Q: What is the target, and where does the nanobody sit? The target sequence is: MNASLASTKQPAGQGKRGGVGIVCCHEDLSGALRVIACVKGSPAERSKKIFPGMALVKIDEEPVEGKSMERIGILMGGTIGSSVRLTLLQPDKHPVSVTLQRAPC

The starting nanobody is: QVQLQESGGGLVQAGSSLRLACAATGSIASMKAIGWYRQAPGKQRGMVAIILGDGSTYYADSVKGRFTISRDNAKNTVYLQMNSLKPEDTATYYCHALKLDVDGGFVTASHYWGQGTQVTVSS

Predicted starting complex, target first:
Amino acid sequence: MNASLASTKQPAGQGKRGGVGIVCCHEDLSGALRVIACVKGSPAERSKKIFPGMALVKIDEEPVEGKSMERIGILMGGTIGSSVRLTLLQPDKHPVSVTLQRAPC
Amino acid sequence: QVQLQESGGGLVQAGSSLRLACAATGSIASMKAIGWYRQAPGKQRGMVAIILGDGSTYYADSVKGRFTISRDNAKNTVYLQMNSLKPEDTATYYCHALKLDVDGGFVTASHYWGQGTQVTVSS
């Protein structure tokens, strides 16, 4: 079960669901939701605050622990232009909070 | 259109090495990410090693220092060198590739999985 991007192909001119461009997956044994990459040009990449090796621990006020990748995708996605607040841990366990604006990415 | 086929699994003693190979029918050079996941009975499938399109690599803490992922674009193959194997490494190992296509400002993600290869490490 791998992380999916929080974006989908949509017909032009319709209200759309977007994301922030984080590729993540559950790490072996721990199940930690680990950031693997940011999509080039995405809100996550442009923020310069999200890097491979970080662990995603909350999306808005929702802890990610115990949630399926499907549920994670729902939480990450939303109306293009809307904001999502992410809480991540650096590899040294220091928490970081990043607010991103969803985009078609 | 991309098909992935794992090989190199088997039954080995603890402390041994194995090299897994993942042969692809489509170009692996165009993949955003390609890597190895494993699943033991009753466990969640989890990432053990990934190589990104730019060549950077990432490893699960459980395998760091023992496993090395590599890519040979000419052979269209990704490898997992597994050293110092332990009984807890016993699992089905799957190759996975992620392709991202950008069209008119839209991103489409395609996920490809191999059938898996069994690795069994006895003490």
């Amino acid at each position: 079960m791998n992380a999916s991007l929080a974006s989908t192909k949509q017909p032009a001119g319709q209200g759309k669901r977007g994301g922030v461009g984080i590729v993540c997956c559950h790490e072996d044994l721990s199940g930690a939701l680990r950031v693997i990459a940011c999509v080039k040009g995405s809100p996550a990449e442009r923020s310069k605050k999200i890097f491979p090796g970080m662990a995603l621990v909350k999306i808005d006020e929702e802890p990610v622990e115990g949630k399926s990748m499907e549920r994670i995708g729902i939480l990450m996605g939303g109306t293009i232009g809307s904001s999502v607040r992410l809480t991540l841990l650096q590899p040294d366990k220091h928490p970081v909070s990043v607010t991103l604006q969803r985009a078609p990415c | 259109q991309v098909q992935l086929q794992e090989s190199g699994g088997g039954l080995v003693q603890a402390g041994s090495s194995l090299r897994l190979a993942c042969a692809a029918t489509g170009s692996i050079a165009s993949m955003k990410a390609i890597g190895w996941y494993r699943q033991a009975p009753g466990k969640q499938r989890g990432m053990v090693a990934i190589i990104l399109g730019d060549g950077s690599t990432y490893y699960a803490d459980s395998v760091k220092g023992r496993f090395t992922i590599s890519r040979d674009n000419a052979k269209n193959t990704v490898y997992l060198q597994m050293n110092s194997l332990k009984p807890e490494d016993t699992a089905t190992y799957y190759c996975h590739a992620l392709k991202l296509d950008v069209d008119g400002g839209f991103v489409t993600a395609s996920h490809y999985w191999g059938q898996g290869t069994q690795v069994t490490v006895s003490s």

A: The target is a PDZ domain-containing protein from Guillardia theta. The site spans its strands around Val23 and Ile36 and the adjoining loops, which meet the nanobody's framework and its CDR2 and CDR3 loops. Numbering is sequential along each chain, not an antibody scheme. All structures here are modeled, so every effect on binding is a prediction.

Q: What do Lys32→Gln and Phe106→Leu do to the binder?

A: Lys32 in CDR1 grazes target Ala37 and Cys38, while Phe106 in CDR3 rests against target Lys9 and Gln10. Together the replacements are expected to leave affinity about unchanged. Gln32 has no stable partner, and Leu106 meets target Thr8 and Lys9, perhaps an even trade.

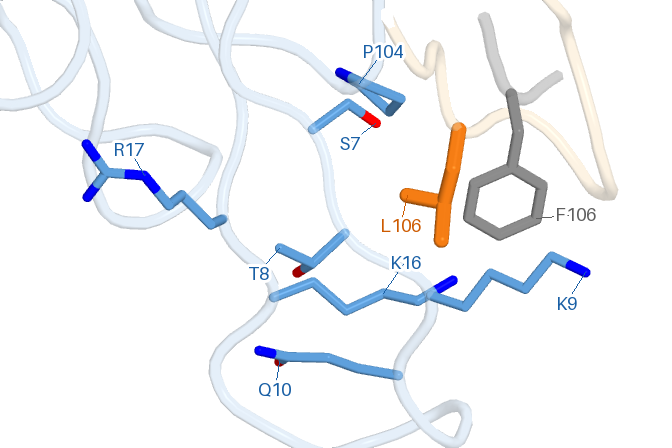
Phe106→Leu, with the old side chain gray, the new one orange, and target residues including Thr8, Lys9 and Gln10 blue. In every panel, a dashed line is a polar contact in that particular model; the text counts only contacts that most of the models share.

Q: And Phe106→Lys alone?

A: Swapping that same ring for a positive charge is expected to reduce affinity. The nanobody sits differently, with Lys106 against target Asp28, so the charge may favor a poorer arrangement.

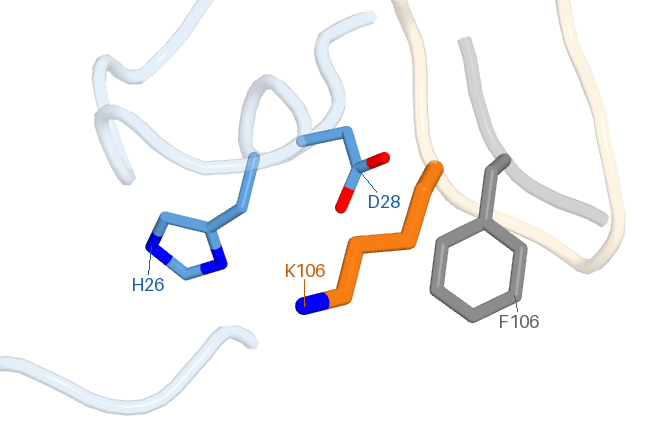
Phe106→Lys near target His26 and Asp28, with the old binder overlaid on the new pose.

Q: What about Tyr58→Asp?

A: This CDR2 tyrosine hydrogen-bonds to target Arg34 and lies against Ile36 and Gly53. The replacement is expected to reduce affinity. Asp58 forms a salt bridge with Arg34, but that apparently cannot repay the lost aromatic packing.

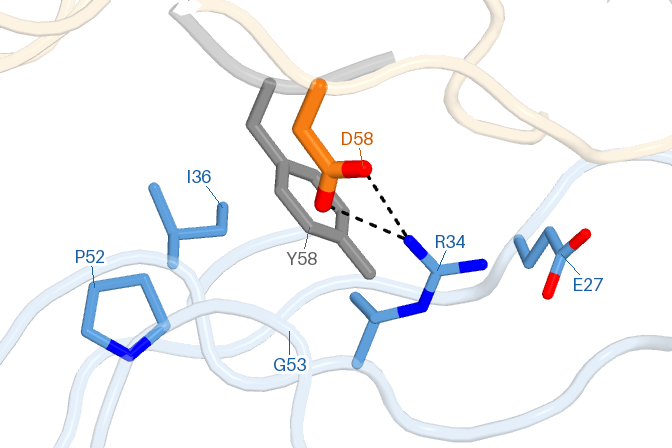
Tyr58→Asp beside target Arg34, Ile36 and Gly53.

Q: How does Gly105→Phe fare?

A: Gly105 in CDR3 only brushes target Pro104. Phenylalanine here is expected to reduce affinity. Its contact is just as faint, so it may add bulk without useful packing.

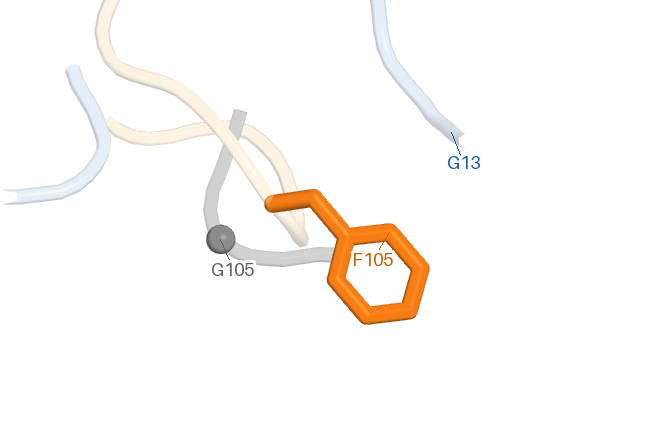
Gly105→Phe with target Gly13.

Q: And Lys32→Leu with Gly105→Met?

A: Both old residues skim the target, at Ala37 and Cys38 and at Pro104 respectively. Expected affinity stays about level. Leu32 grazes target Val23 and Met105 settles against Pro104, suggesting that a flexible chain fits more easily than a ring.

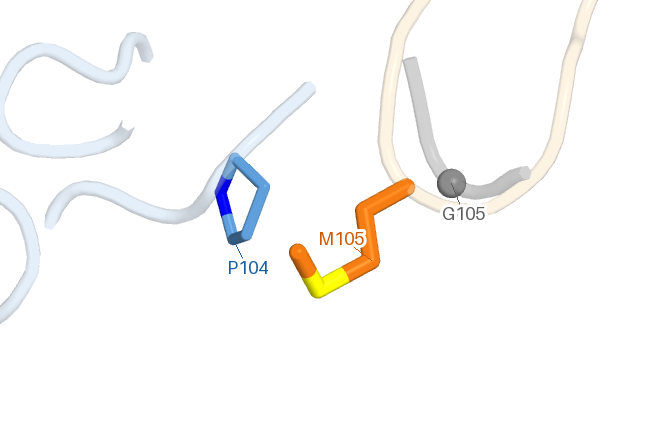
Gly105→Met beside target Pro104.

Q: What happens with His96→Thr and Leu100→Val?

A: In CDR3, His96 has no lasting target contact, while Leu100 leans on target Val39. The pair is expected to reduce affinity. Neither new residue holds a contact; valine may be too short, though either replacement could be responsible.

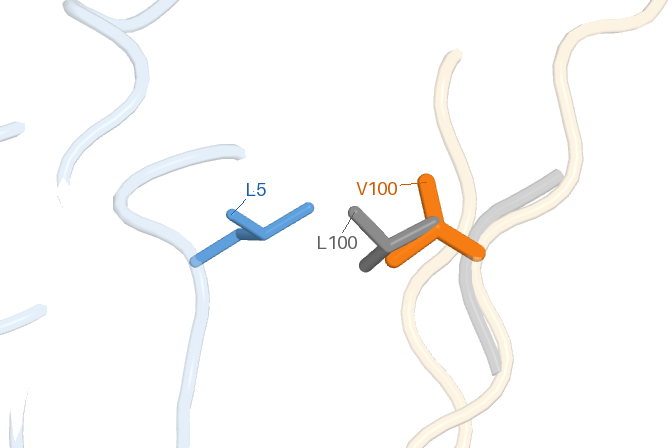
Leu100→Val near target Leu5, with the old binder overlaid on the new pose.

Q: And His96→Ile by itself?

A: The histidine has no regular partner on the target. Replacing it is nonetheless expected to reduce affinity. Ile96 just reaches target Met1, which does not explain the loss.

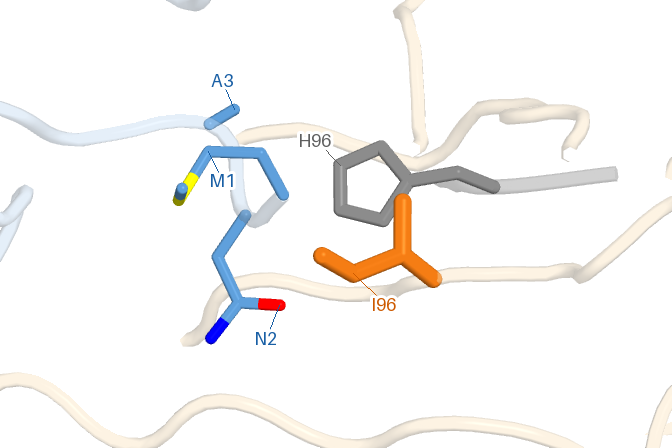
His96→Ile near target Met1, Asn2 and Ala3.

Q: What does Leu98→Val do?

A: Leu98 in CDR3 sits against target Val23. Shortening it is expected to reduce affinity sharply. No reliable bound arrangement emerges, which suggests that leucine's reach to this hydrophobic spot anchors the loop.

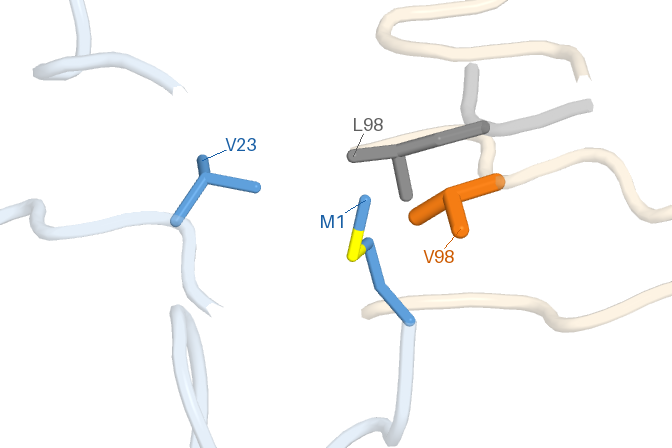
Leu98→Val with target Met1 and Val23.

Q: How about Asp103→Trp with Thr108→Ile?

A: Both CDR3 residues lightly touch target Lys9. The pair is expected to reduce affinity greatly. The nanobody cannot be placed with confidence, so contacts offer no explanation. The starting sequence remains the best design so far.

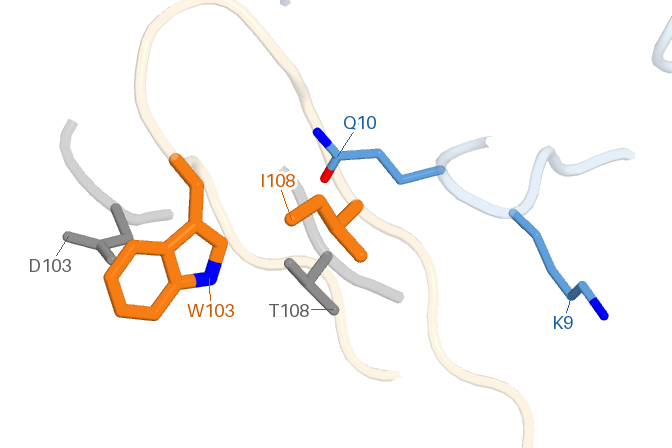
Asp103→Trp and Thr108→Ile with target Lys9 and Gln10.

Q: And Val107→Gln?

A: Val107 in CDR3 contacts target Cys105. Glutamine is expected to enhance affinity, making this the best design so far. It lies along target Val39 and Lys40 and hydrogen-bonds to the Lys40 backbone, so its extra reach probably helps. Binder Leu52 also gains contact with target Pro52.

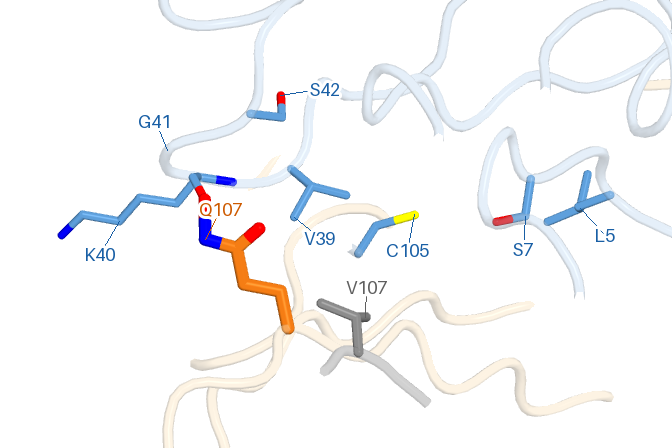
Val107→Gln among target Val39, Lys40 and Cys105.

Q: What about Tyr58→Trp?

A: Tyr58 now rests on target Pro52 and Gly53, hydrogen-bonding to the Pro52 backbone. The larger ring is expected to enhance affinity and is kept. Trp58 covers target Val35 and Ile36 as well as Pro52 and Gly53. Together with the aspartate result, this suggests that the patch rewards broad nonpolar contact.

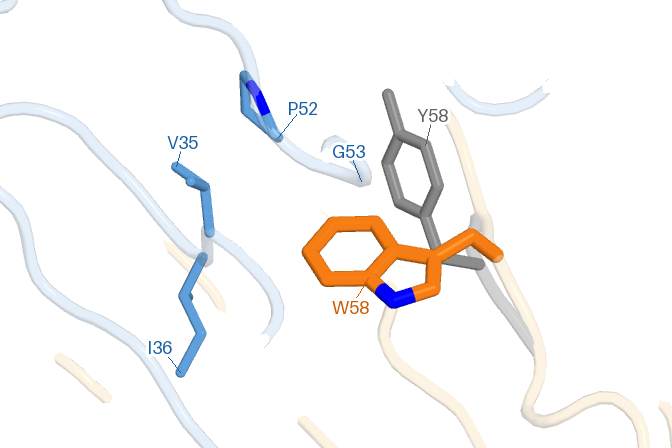
Tyr58→Trp beside target Val35, Ile36, Pro52 and Gly53.

Q: How does Phe106→Arg fare?

A: At this stage Phe106 only skims target Gln10 and Cys105. Arginine is expected to reduce affinity. It hydrogen-bonds to the Cys105 backbone, but binder Trp58 loses target Val35, possibly the greater cost.

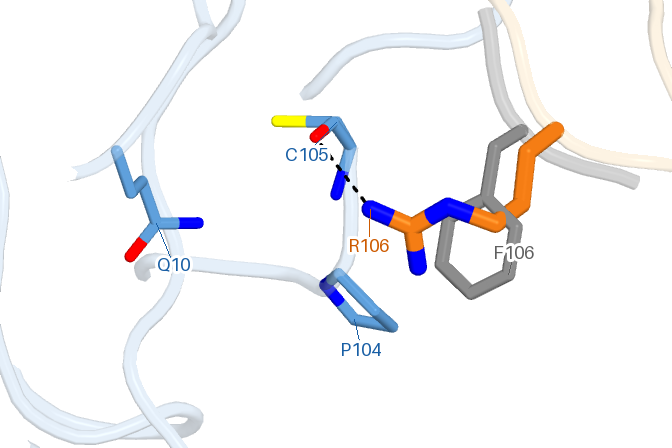
Phe106→Arg near target Gln10, Pro104 and Cys105.

Q: And Leu52→Gln?

A: Leu52 in CDR2 lies against target Pro52. This replacement is expected to enhance affinity and joins the best design so far. Gln52 keeps that contact and hydrogen-bonds to the target's Ile36 backbone, which likely outweighs binder Trp58 slipping off Pro52.

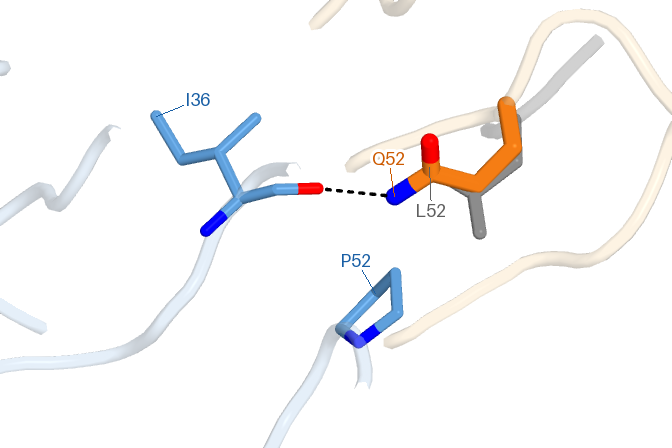
Leu52→Gln beside target Ile36 and Pro52.

Q: What do Leu100→Thr and Gln107→Leu do?

A: Both old residues touch target Val39, and Gln107 bonds to the target's Lys40 backbone. The pair is expected to enhance affinity, and both carry forward. Thr100 retains Val39, while Leu107 nestles among target Val39, Ser42 and Cys105 and makes a backbone-to-backbone hydrogen bond with Pro104. The loop may seat better, although binder Thr108 loses target Lys9.

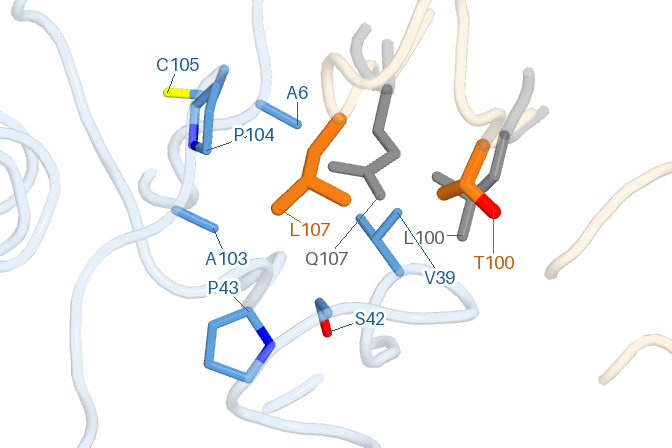
Leu100→Thr and Gln107→Leu among target Val39, Ser42, Pro104 and Cys105.

Q: How about Asp103→Tyr with Leu107→Asn?

A: Asp103 now has no consistent partner, while Leu107 holds the contacts just described. This combination is expected to reduce affinity. Tyr103 stays unengaged, and Asn107 bonds to the target's Lys40 backbone and touches Gly41 and Cys105. Losing the Val39 packing and Pro104 bond may matter more than a new salt bridge from binder Lys32 to target Glu45.

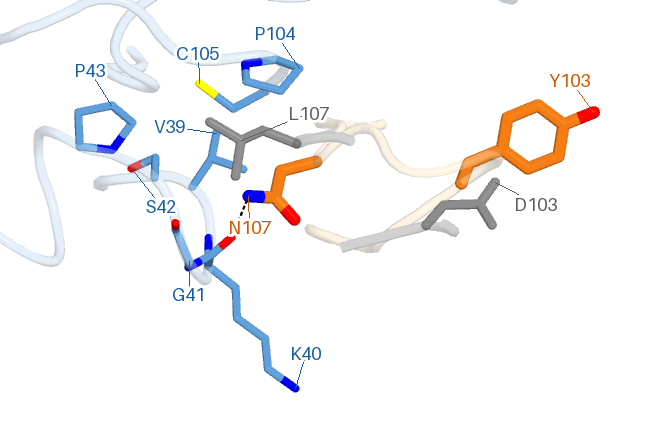
Asp103→Tyr and Leu107→Asn with target Lys40, Gly41 and Cys105.

Q: And Thr100→Pro with Phe106→Arg?

A: Thr100 touches target Val39, and Phe106 now lies on target Pro104 and Cys105. Little change in affinity is expected, so neither is kept. The new residues preserve those contacts, which may explain the tie, though opposing effects could also cancel.

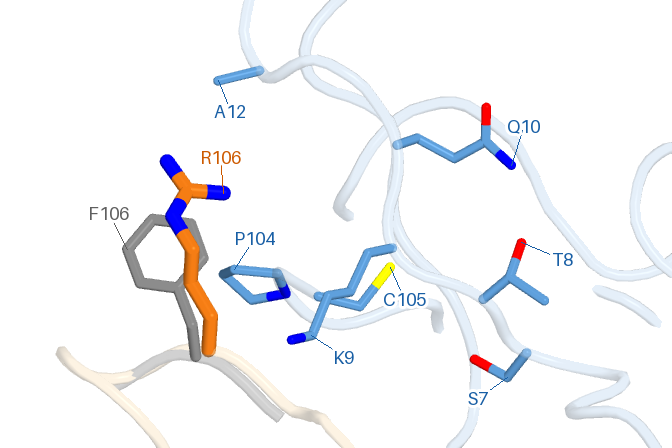
Phe106→Arg with target residues including Pro104 and Cys105.

Q: What does Thr100→Leu do?

A: It restores the original residue where threonine meets target Val39. The reversal is expected to reduce affinity. Leu100 still touches Val39, but binder Leu107 loses target Ser42 and its bond to Pro104. The smaller threonine seems to let Leu107 settle.

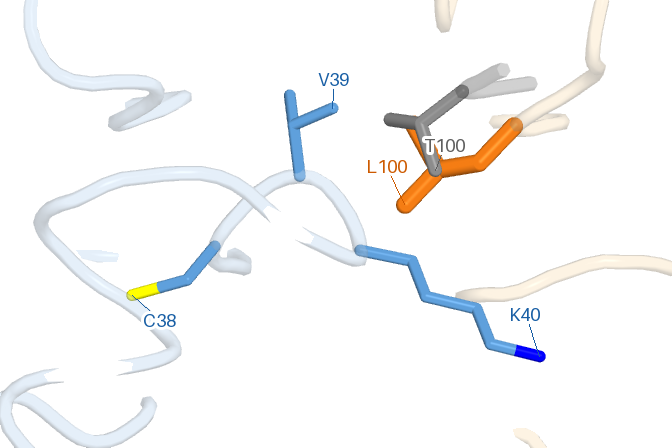
Thr100→Leu beside target Cys38, Val39 and Lys40.

Q: And Phe106→Trp?

A: Phe106 rests on target Pro104 and Cys105. Affinity is expected to stay about the same, so phenylalanine remains. Trp106 keeps only the Cys105 contact, and its extra size apparently adds nothing.

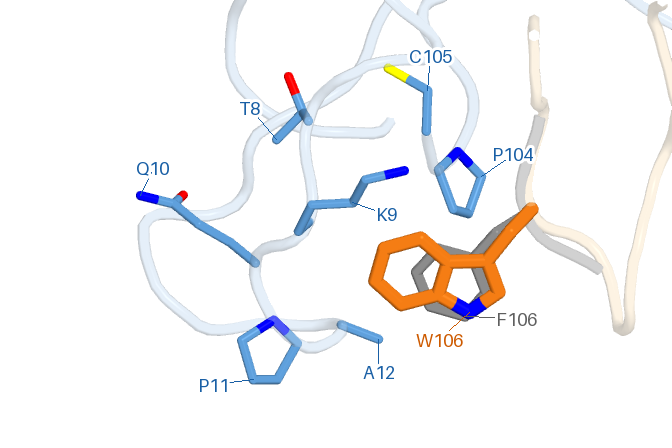
Phe106→Trp near target Pro104 and Cys105.

Q: Which design is best overall?

A: The one combining Leu52→Gln, Tyr58→Trp, Leu100→Thr and Val107→Leu, which together are expected to enhance affinity greatly over the start. Its interface is confidently predicted, and its sequence is: QVQLQESGGGLVQAGSSLRLACAATGSIASMKAIGWYRQAPGKQRGMVAIIQGDGSTWYADSVKGRFTISRDNAKNTVYLQMNSLKPEDTATYYCHALKTDVDGGFLTASHYWGQGTQVTVSS

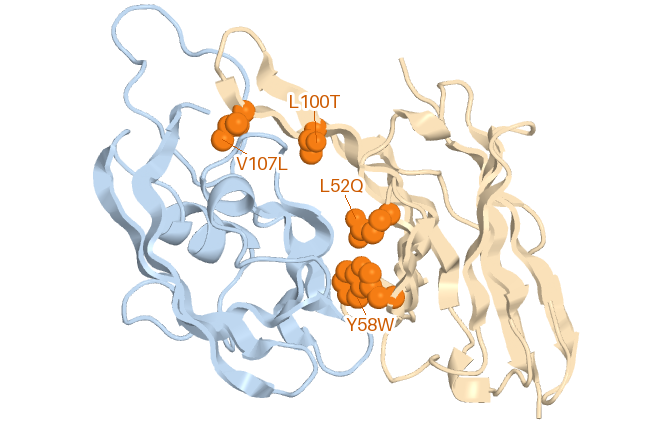
The final complex, with the target pale blue, the binder pale orange and side chains that differ from the start as orange spheres.

Q: What does this target want from a binder?

A: The predictions favor nonpolar packing combined with hydrogen bonds to the target's backbone. In CDR2, that means a broad aromatic at 58 over target Val35 and Gly53, and glutamine at 52 reaching the Ile36 backbone. In CDR3, they favor leucine at 98 against target Val23, and leucine at 107 paired with a compact threonine at 100 around target Val39.

The framework also carries the modeled interface, though its contacts are never varied: binder Met47 pairs with the backbone of target His26 and Asp28, and binder Arg38 forms a salt bridge with Asp28.

The predictions argue against shortening Leu98, replacing His96, placing aspartate at 58 or phenylalanine at 105, or combining Trp103 with Ile108. Position 106 tolerates other hydrophobic residues, but a positive charge introduced there alone is expected to reduce affinity.